Mutational analysis of a minibinder against a rhodanese domain-containing protein

The target is a rhodanese domain-containing protein from Dikarya.

Target sequence: MANVSDLKYITVATLREWLKKGKSASNDKFAIVDVRDSDYAGGHIKGCLHFPSGNFYNSLSELKDTLVQRNARDVVIHCAMSQSRAPKAALTFMKETAGLEHPFRVWVLKGGFTKWVMEYGEDSEVTEDYDRRFWDDDY

Starting minibinder: MSREEKRIFVRAYLIQLIDAGEYAKNRDPELAKEAEETIEGARKILNDPDFGNPKAKFKLKLDGEEKEYTVEELYEARRQMRRLIRRFYRRANR

Predicted structure:
């Protein structure tokens, strides 16, 4: 049974290297799953799949099929801060995919999209739809 | 910035307030009451059928003071909302 102590974390720097390289640290294909709800604003990580946390369980079949179709072995899950919604989604995903023919390595992106955008928001090679107006207090 | 864009941003900030409040209330007993009040207030606004009405006013407590805001006024208070979000996460992680 998956529990909080089973969660593994990846830093924004490591994920950026995966994006630049096109492969995970294991030389596998990977996917990024953004579970933000209506706060999916101010940009997102290039190429991410958007599966809102509020309907995450009901979306798992679609998510699994997408990941299998892409042959993704590493799955990076994040929300805005990766403190609540993303850990929960990761645990749900691990529990519901245990024992499948297609094993996954599951990661939570430390700091979530907020940390990502702070470091890489203006880099259009790794961030899509960046909107400074959402993030900049002085705007 | 259009009225619709402001509404999108305000909705996003309120969702993040709820998320931060939920996190804080489970980890810091001193914040629990404030976090519960913030969660309740933000949820009421998001679930209000008048959210799209530019003249409607909504109660929210920011910086220790409960006021009534239109959605545009909430956008103008975005710095206060972001500060509260950061404070909830910072305190809960101590």
């Amino acid at each position: 049974m998956a529990n909080v102590s089973d969660l593994k974390y990846i830093t924004v720097a490591t994920l950026r290297e995966w994006l630049k390289k096109g492969k995970s640290a294991s030389n596998d294909k990977f996917a990024i799953v953004d579970v933000r709800d209506s706060d999916y604003a101010g940009g997102h990580i290039k190429g991410c799949l958007h599966f809102p946390s509020g309907n995450f369980y009901n979306s798992l079949s679609e998510l699994k099929d997408t990941l299998v179709q892409r042959n993704a072995r590493d799955v990076v899950i994040h929300c805005a801060m990766s403190q609540s919604r993303a850990p929960k989604a990761a645990l749900t995903f691990m529990k519901e995919t245990a024992g499948l023919e297609h094993p996954f390595r599951v990661w939570v992106l430390k700091g979530g999209f907020t940390k990502w955008v702070m470091e890489y928001g203006e880099d259009s090679e790794v961030t899509e739809d960046y909107d400074r107006r959402f993030w900049d207090d002085d705007y | 910035m259009s009225r619709e864009e402001k509404r999108i941003f305000v909705r996003a900030y309120l969702i993040q307030l709820i998320d931060a409040g939920e996190y804080a209330k489970n980890r810091d007993p001193e914040l629990a009451k404030e976090a519960e009040e913030t969660i309740e207030g933000a949820r009421k606004i998001l679930n209000d059928p008048d959210f799209g009405n530019p003249k409607a006013k909504f109660k929210l407590k920011l910086d220790g003071e409960e006021k009534e805001y239109t959605v545009e006024e909430l956008y103008e208070a975005r710095r206060q909302m972001r500060r509260l979000i950061r404070r909830f996460y910072r305190r809960a992680n101590r």

All structures here are computed, so every effect on binding is a prediction rather than a measurement.

In the first step, R11K, A42S and R78K leave a binder predicted to be about as good as the starting one. K11 rests against target S38 as the arginine did, and position 42 makes no lasting contact. K78 trades a hydrogen bond to the backbone of target Y139 for bonds to the backbone of R133 and D136. The starting sequence remains the working design.

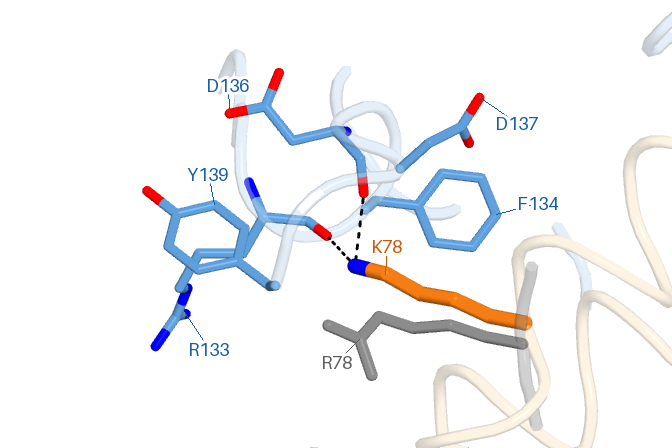
R78K near target R133, D136 and Y139, with the old side chain gray, the new one orange and target residues blue. Only one of the repeated predictions is pictured each time, with dashes for its possible hydrogen bonds; the text goes by what most predictions agree on, which may be fewer bonds.

With R11E, A12I and R27N in place, the binder is predicted to fall far short of the working design. No reliable bound arrangement emerges. In the first helix, A12 normally fits against target D39 and F134, where isoleucine may be too bulky, while E11 would bring negative charge near the acidic loop carrying target S38.

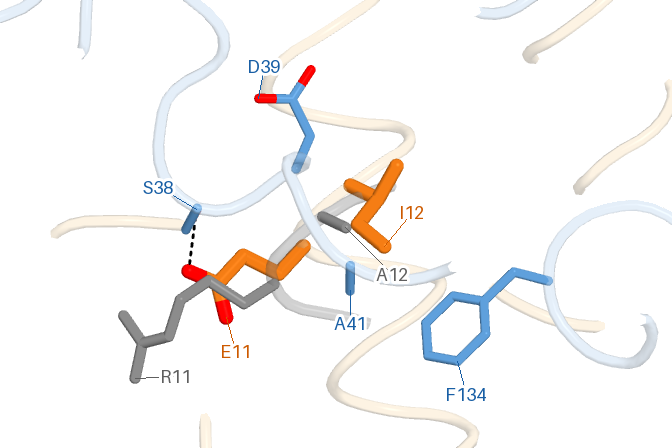
A12I and R11E beside target S38, D39 and F134.

With F9M, A12Y and Y13Q, the modelled complex seems much more loosely bound. Its geometry becomes uncertain. All three original residues touch target F134, and Y13 also hydrogen bonds to its backbone, so removing the aromatic rings while enlarging the alanine plausibly disrupts this cluster.

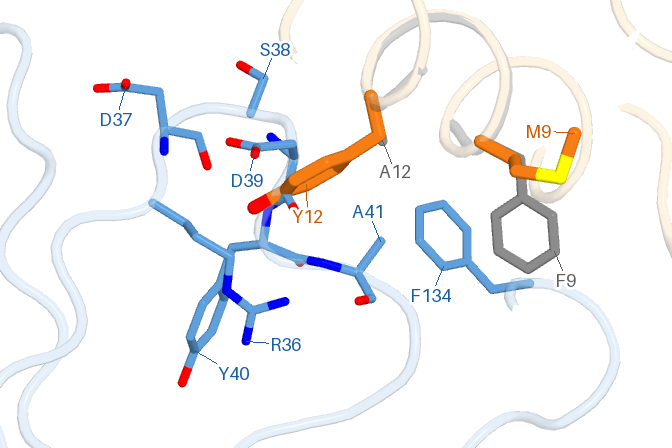
A12Y and F9M overlaid on the earlier pose, near target D39, A41 and F134.

The binder bearing F9Q, Y13H and R27Q is expected to stick to the target far worse than the working design. It finds no dependable placement. Position 27 had no stable contact, which points toward the other two mutations: smaller, more polar side chains probably cover target F134 poorly.

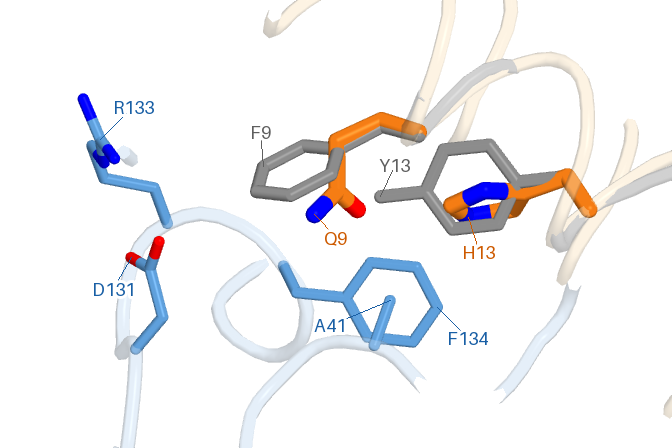
F9Q and Y13H overlaid on the earlier pose, near target R133 and F134.

E5R, Y13A and R79M seem to diminish predicted affinity sharply. The binder's position is unresolved, and each mutation removes something plausibly useful. E5 formed a salt bridge with target R133, which arginine would repel; Y13 held target F134; and R79, in the third helix, engaged target D137 and D138.

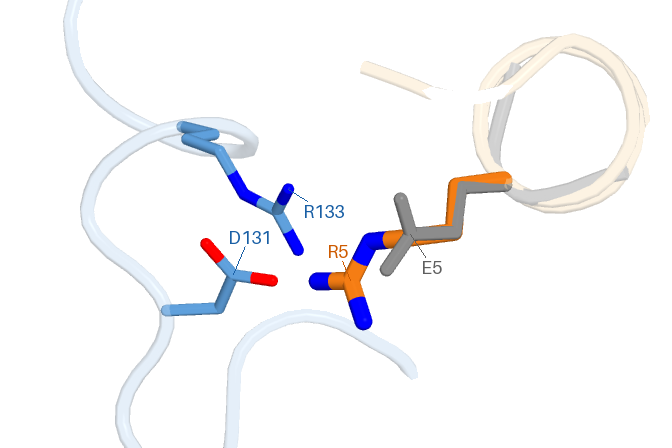
E5R overlaid on the earlier pose, near target D131 and R133.

In silico, A12L, Y13L and R78H should lower affinity greatly. No credible complex forms. Leucine at 13 is hydrophobic but lacks the hydroxyl to bond with the backbone of target F134, and leucine at 12 may crowd the same site. Histidine may be too short to reach target Y139 as R78 did.

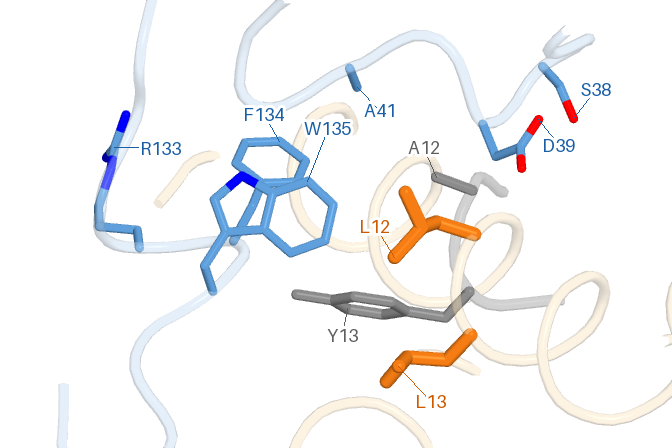
A12L and Y13L around target D39 and F134.

K61R, R86H and R91E leave a binder predicted to be stronger. R86 only grazed target D137, whereas H86 lies against target M81, whose nonpolar side chain may suit a ring. Positions 61 and 91 stay clear of the target. Binder F9 gains contact with target A41 and D131, although the R78 bond to target Y139 and the R79 salt bridge to target D138 disappear. No single mutation can be credited, and all three enter the working design.

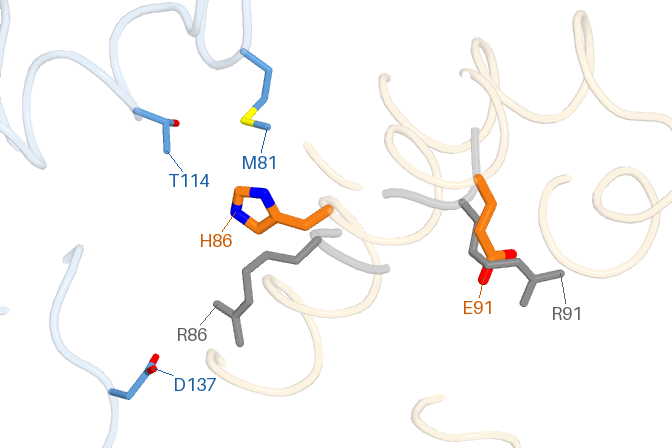
R86H and R91E, shown with target M81, T114 and D137.

With I15H and Y75Q in place, the binder roughly matches the working design in predicted affinity. I15 leaned on target S38 and D39; histidine hydrogen bonds to S38 and touches D37 and D39, suggesting that this loop accepts a polar neighbour. Q75 gives up the tyrosine's bond to the backbone of target R133. Gains and losses may cancel, and neither mutation is kept.

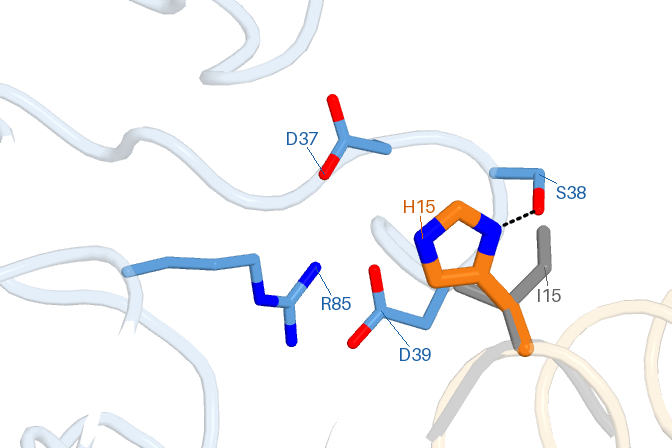
I15H beside target D37, S38 and D39.

With M1W and D19W, the modelled complex seems far less tightly bound. The binder has no well-defined place on the target. M1 lay against target R133, and D19 formed a salt bridge with target R85. Tryptophan at 19 removes that charge pairing and adds considerable bulk, either of which could matter.

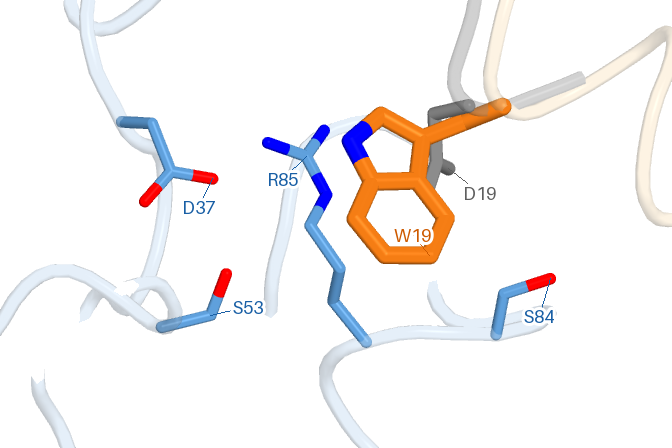
D19W near target D37, S84 and R85.

The binder bearing Q16K, R79K and R82H is predicted to hold the target much more weakly than the working design. Its docking is unreliable. Q16 hydrogen bonded to target D39 and fitted against A80, a site that may not accommodate a longer, charged lysine. R79 and R82 touched target D137 and W135 respectively, and their shorter replacements may not reach.

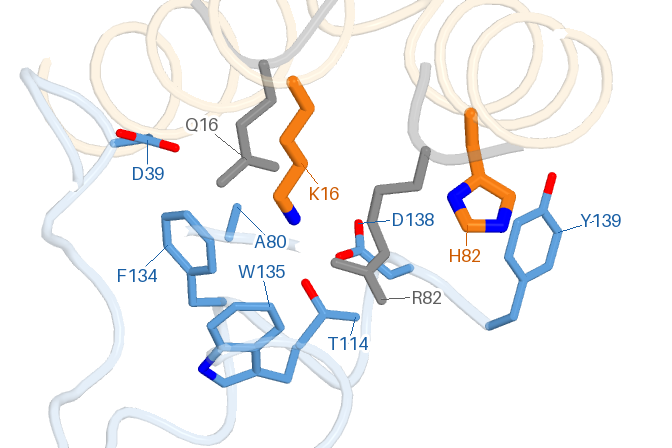
Q16K and R82H among target D39, A80 and W135.

A12I, R79N and Y89Q seem to reduce computed affinity severely. No convincing arrangement is found. R79 had met target D137, and Y89 had covered target M81 and Q83. Every enlargement of A12 so far accompanies a large loss, consistent with little room beside target D39 and F134, though none was tested alone.

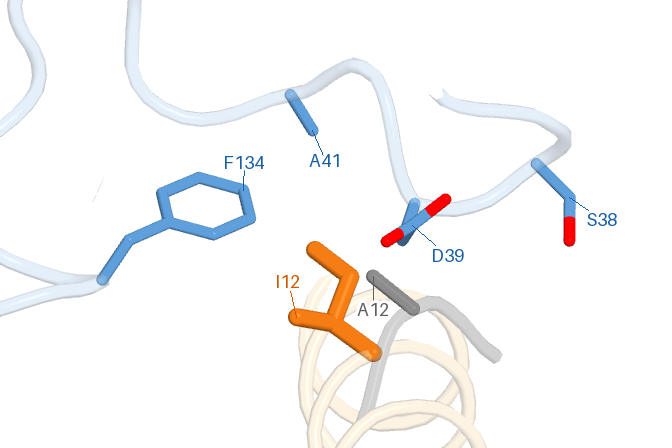
A12I next to target D39 and F134.

In silico, F9Y, Q16L and Y23P should weaken binding substantially. Here the contacts can be read. Y9 adds a hydrogen bond to target D131, but L16 loses the bond to target D39 and lies against A80 and F134. P23 keeps target Q83 but loses S84, and binder D19 no longer rests on target R85. The missing polar bond and a proline within the first helix are both plausible causes.

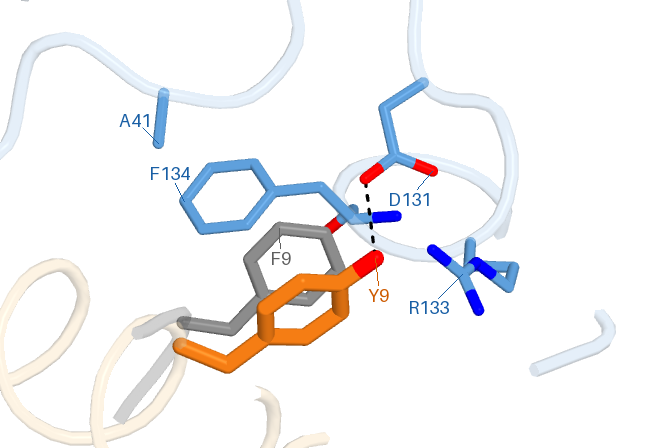
F9Y among target D131, R133 and F134.

Y75F and Y89W leave a binder predicted to be weaker. Lacking the hydroxyl, F75 cannot bond to the backbone of target R133, while W89 touches target M81 and Q83 just as tyrosine did. Binder F9 also slips from target A41 and D131. Both losses occurred in the roughly neutral step containing Y75Q, so the contacts do not fully explain this decline.

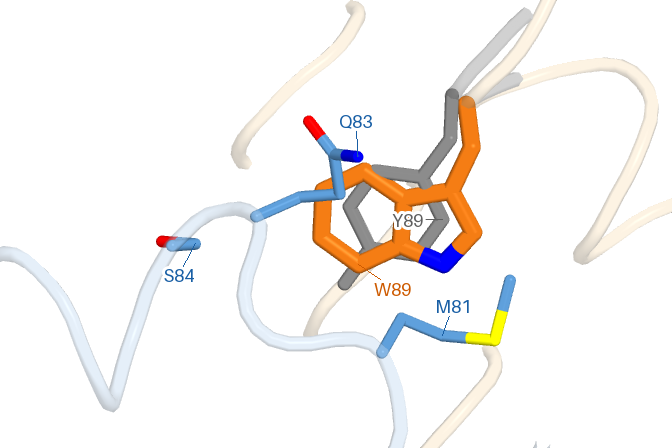
Y89W beside target M81 and Q83.

With I15T and R78K in place, the binder is predicted to outperform the working design. The smaller, polar T15 keeps contact with target D39 while releasing S38. R78 had only brushed the target, but K78 hydrogen bonds to the backbone of target R133, and binder R82 gains a bond to the backbone of target W135. These bonds may secure the third helix, although R78K brought no net gain with its partners in the first step. Both mutations are carried forward.

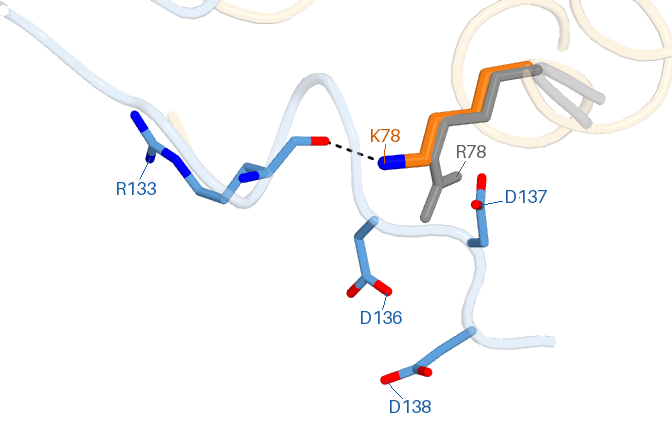
R78K near target R133, D136 and D137.

With F9Y, V10I and Q16N, the modelled complex seems considerably looser. Y9 bonds to the backbone of target F134 but loses D131, and position 10 stays out of contact. The shorter N16 bonds to target R85 instead of D39 and no longer reaches A80. New hydrogen bonds apparently do not compensate for disturbing the fit at positions 9 and 16.

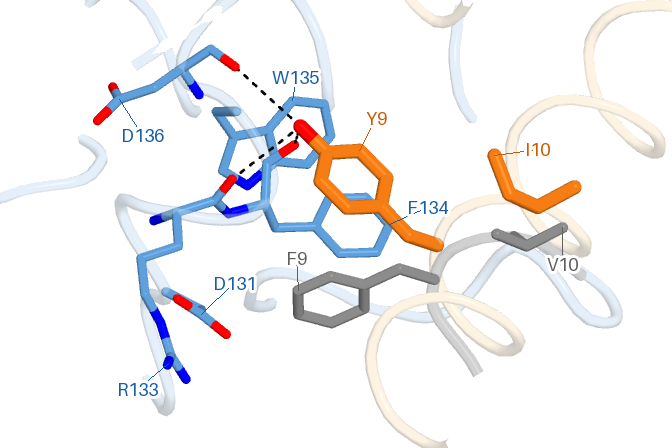
F9Y and V10I, shown with target D131, R133 and F134.

The binder bearing R11K, L46I and Y89P is expected to stick better than the working design. K11 preserves the contact with target S38, and I46 makes none. P89 keeps target Q83 but vacates M81, which binder I85 now meets in place of H86; binder N93 loses a bond to target Q83. Proline may reshape the end of the third helix, but the contacts offer no clear reason for the gain. All three mutations join the working design.

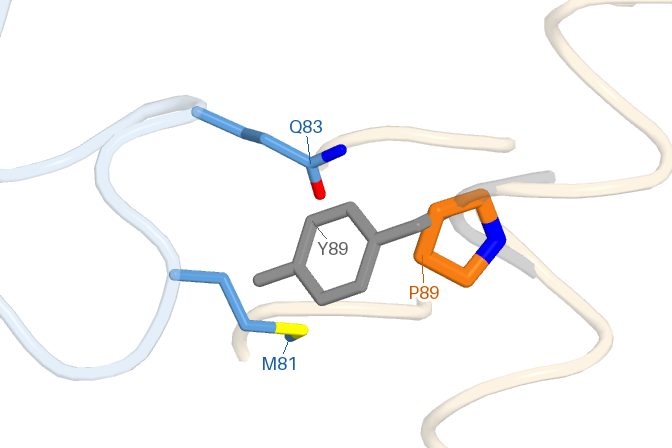
Y89P beside target M81 and Q83.

Y13L, T15N and D19Q seem to cut predicted affinity drastically. The model cannot place the binder with any certainty. The mutations remove the Y13 hydrogen bond to target F134, alter the contact with target D39 and neutralise the partner of target R85. Since every variant lacking Y13 fares this badly, its loss is a likely contributor.

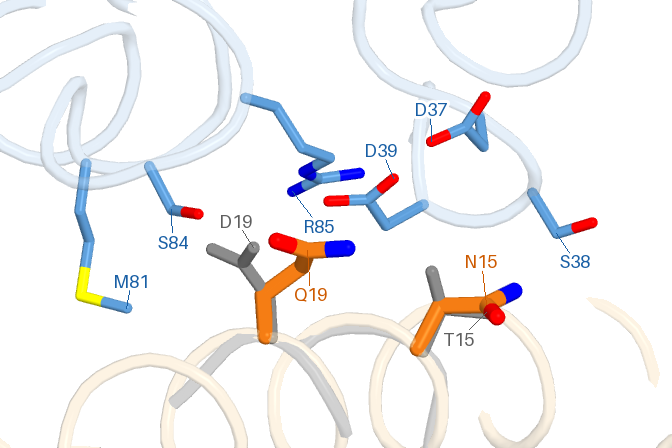
D19Q and T15N overlaid on the earlier pose, near target D39 and R85.

In silico, D19S, Y75E and P89Y should leave affinity about the same. S19 replaces the salt bridge to target R85 with a hydrogen bond, suggesting that a small polar residue can serve without a charge. E75 loses only a marginal contact with target R133, and the restored Y89 displaces binder I85 from target M81. These mutations are not adopted.

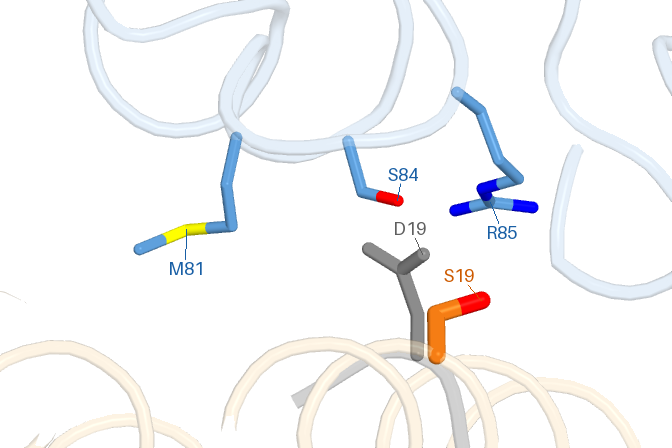
D19S near target S84 and R85.

The best design therefore carries R11K, I15T, L46I, K61R, R78K, R86H, Y89P and R91E. It is predicted to bind far better than the starting design, with a confidently modelled interface.

Final sequence: MSREEKRIFVKAYLTQLIDAGEYAKNRDPELAKEAEETIEGARKIINDPDFGNPKAKFKLRLDGEEKEYTVEELYEAKRQMRRLIHRFPREANR

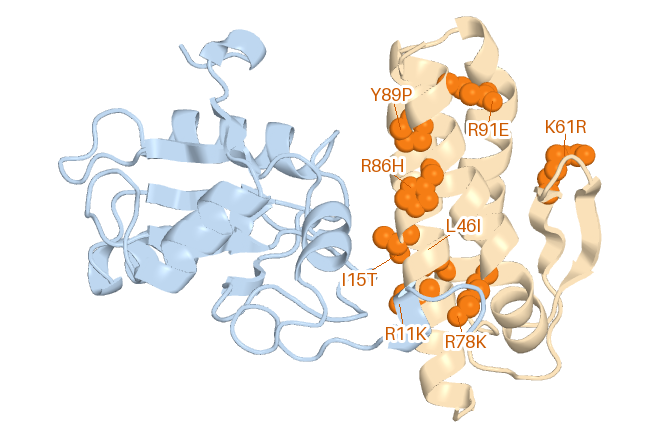
The final complex, with the target pale blue, the binder pale orange and side chains that differ from the start as orange spheres.

Because mutations always came in groups, the preferences of this target are inferences. The predictions favor a first helix that surrounds target F134 with phenylalanine at 9, a small alanine at 12 and tyrosine at 13, the last also bonding to the target backbone. Glutamine at 16 suits target D39 and A80, and glutamate at 5 pairs with target R133. Position 19 appears to need a short polar side chain, aspartate or serine, facing target R85. Position 15 accepts threonine, histidine or isoleucine, and position 11 lysine or arginine.

On the third helix, the predictions favor K78 and R82, basic residues that bond to the backbone of target R133, W135 and D136, with R82 also forming a salt bridge to D137. Target M81 and Q83 can be covered in more than one way, by I85 with P89 or by Y89, alongside binder Y23 at Q83. The changes to avoid are those that accompany large predicted losses: enlarging A12, replacing F9, Y13, Q16 or R79, putting tryptophan at 19, reversing the charge at 5 or 11, and placing proline within the first helix.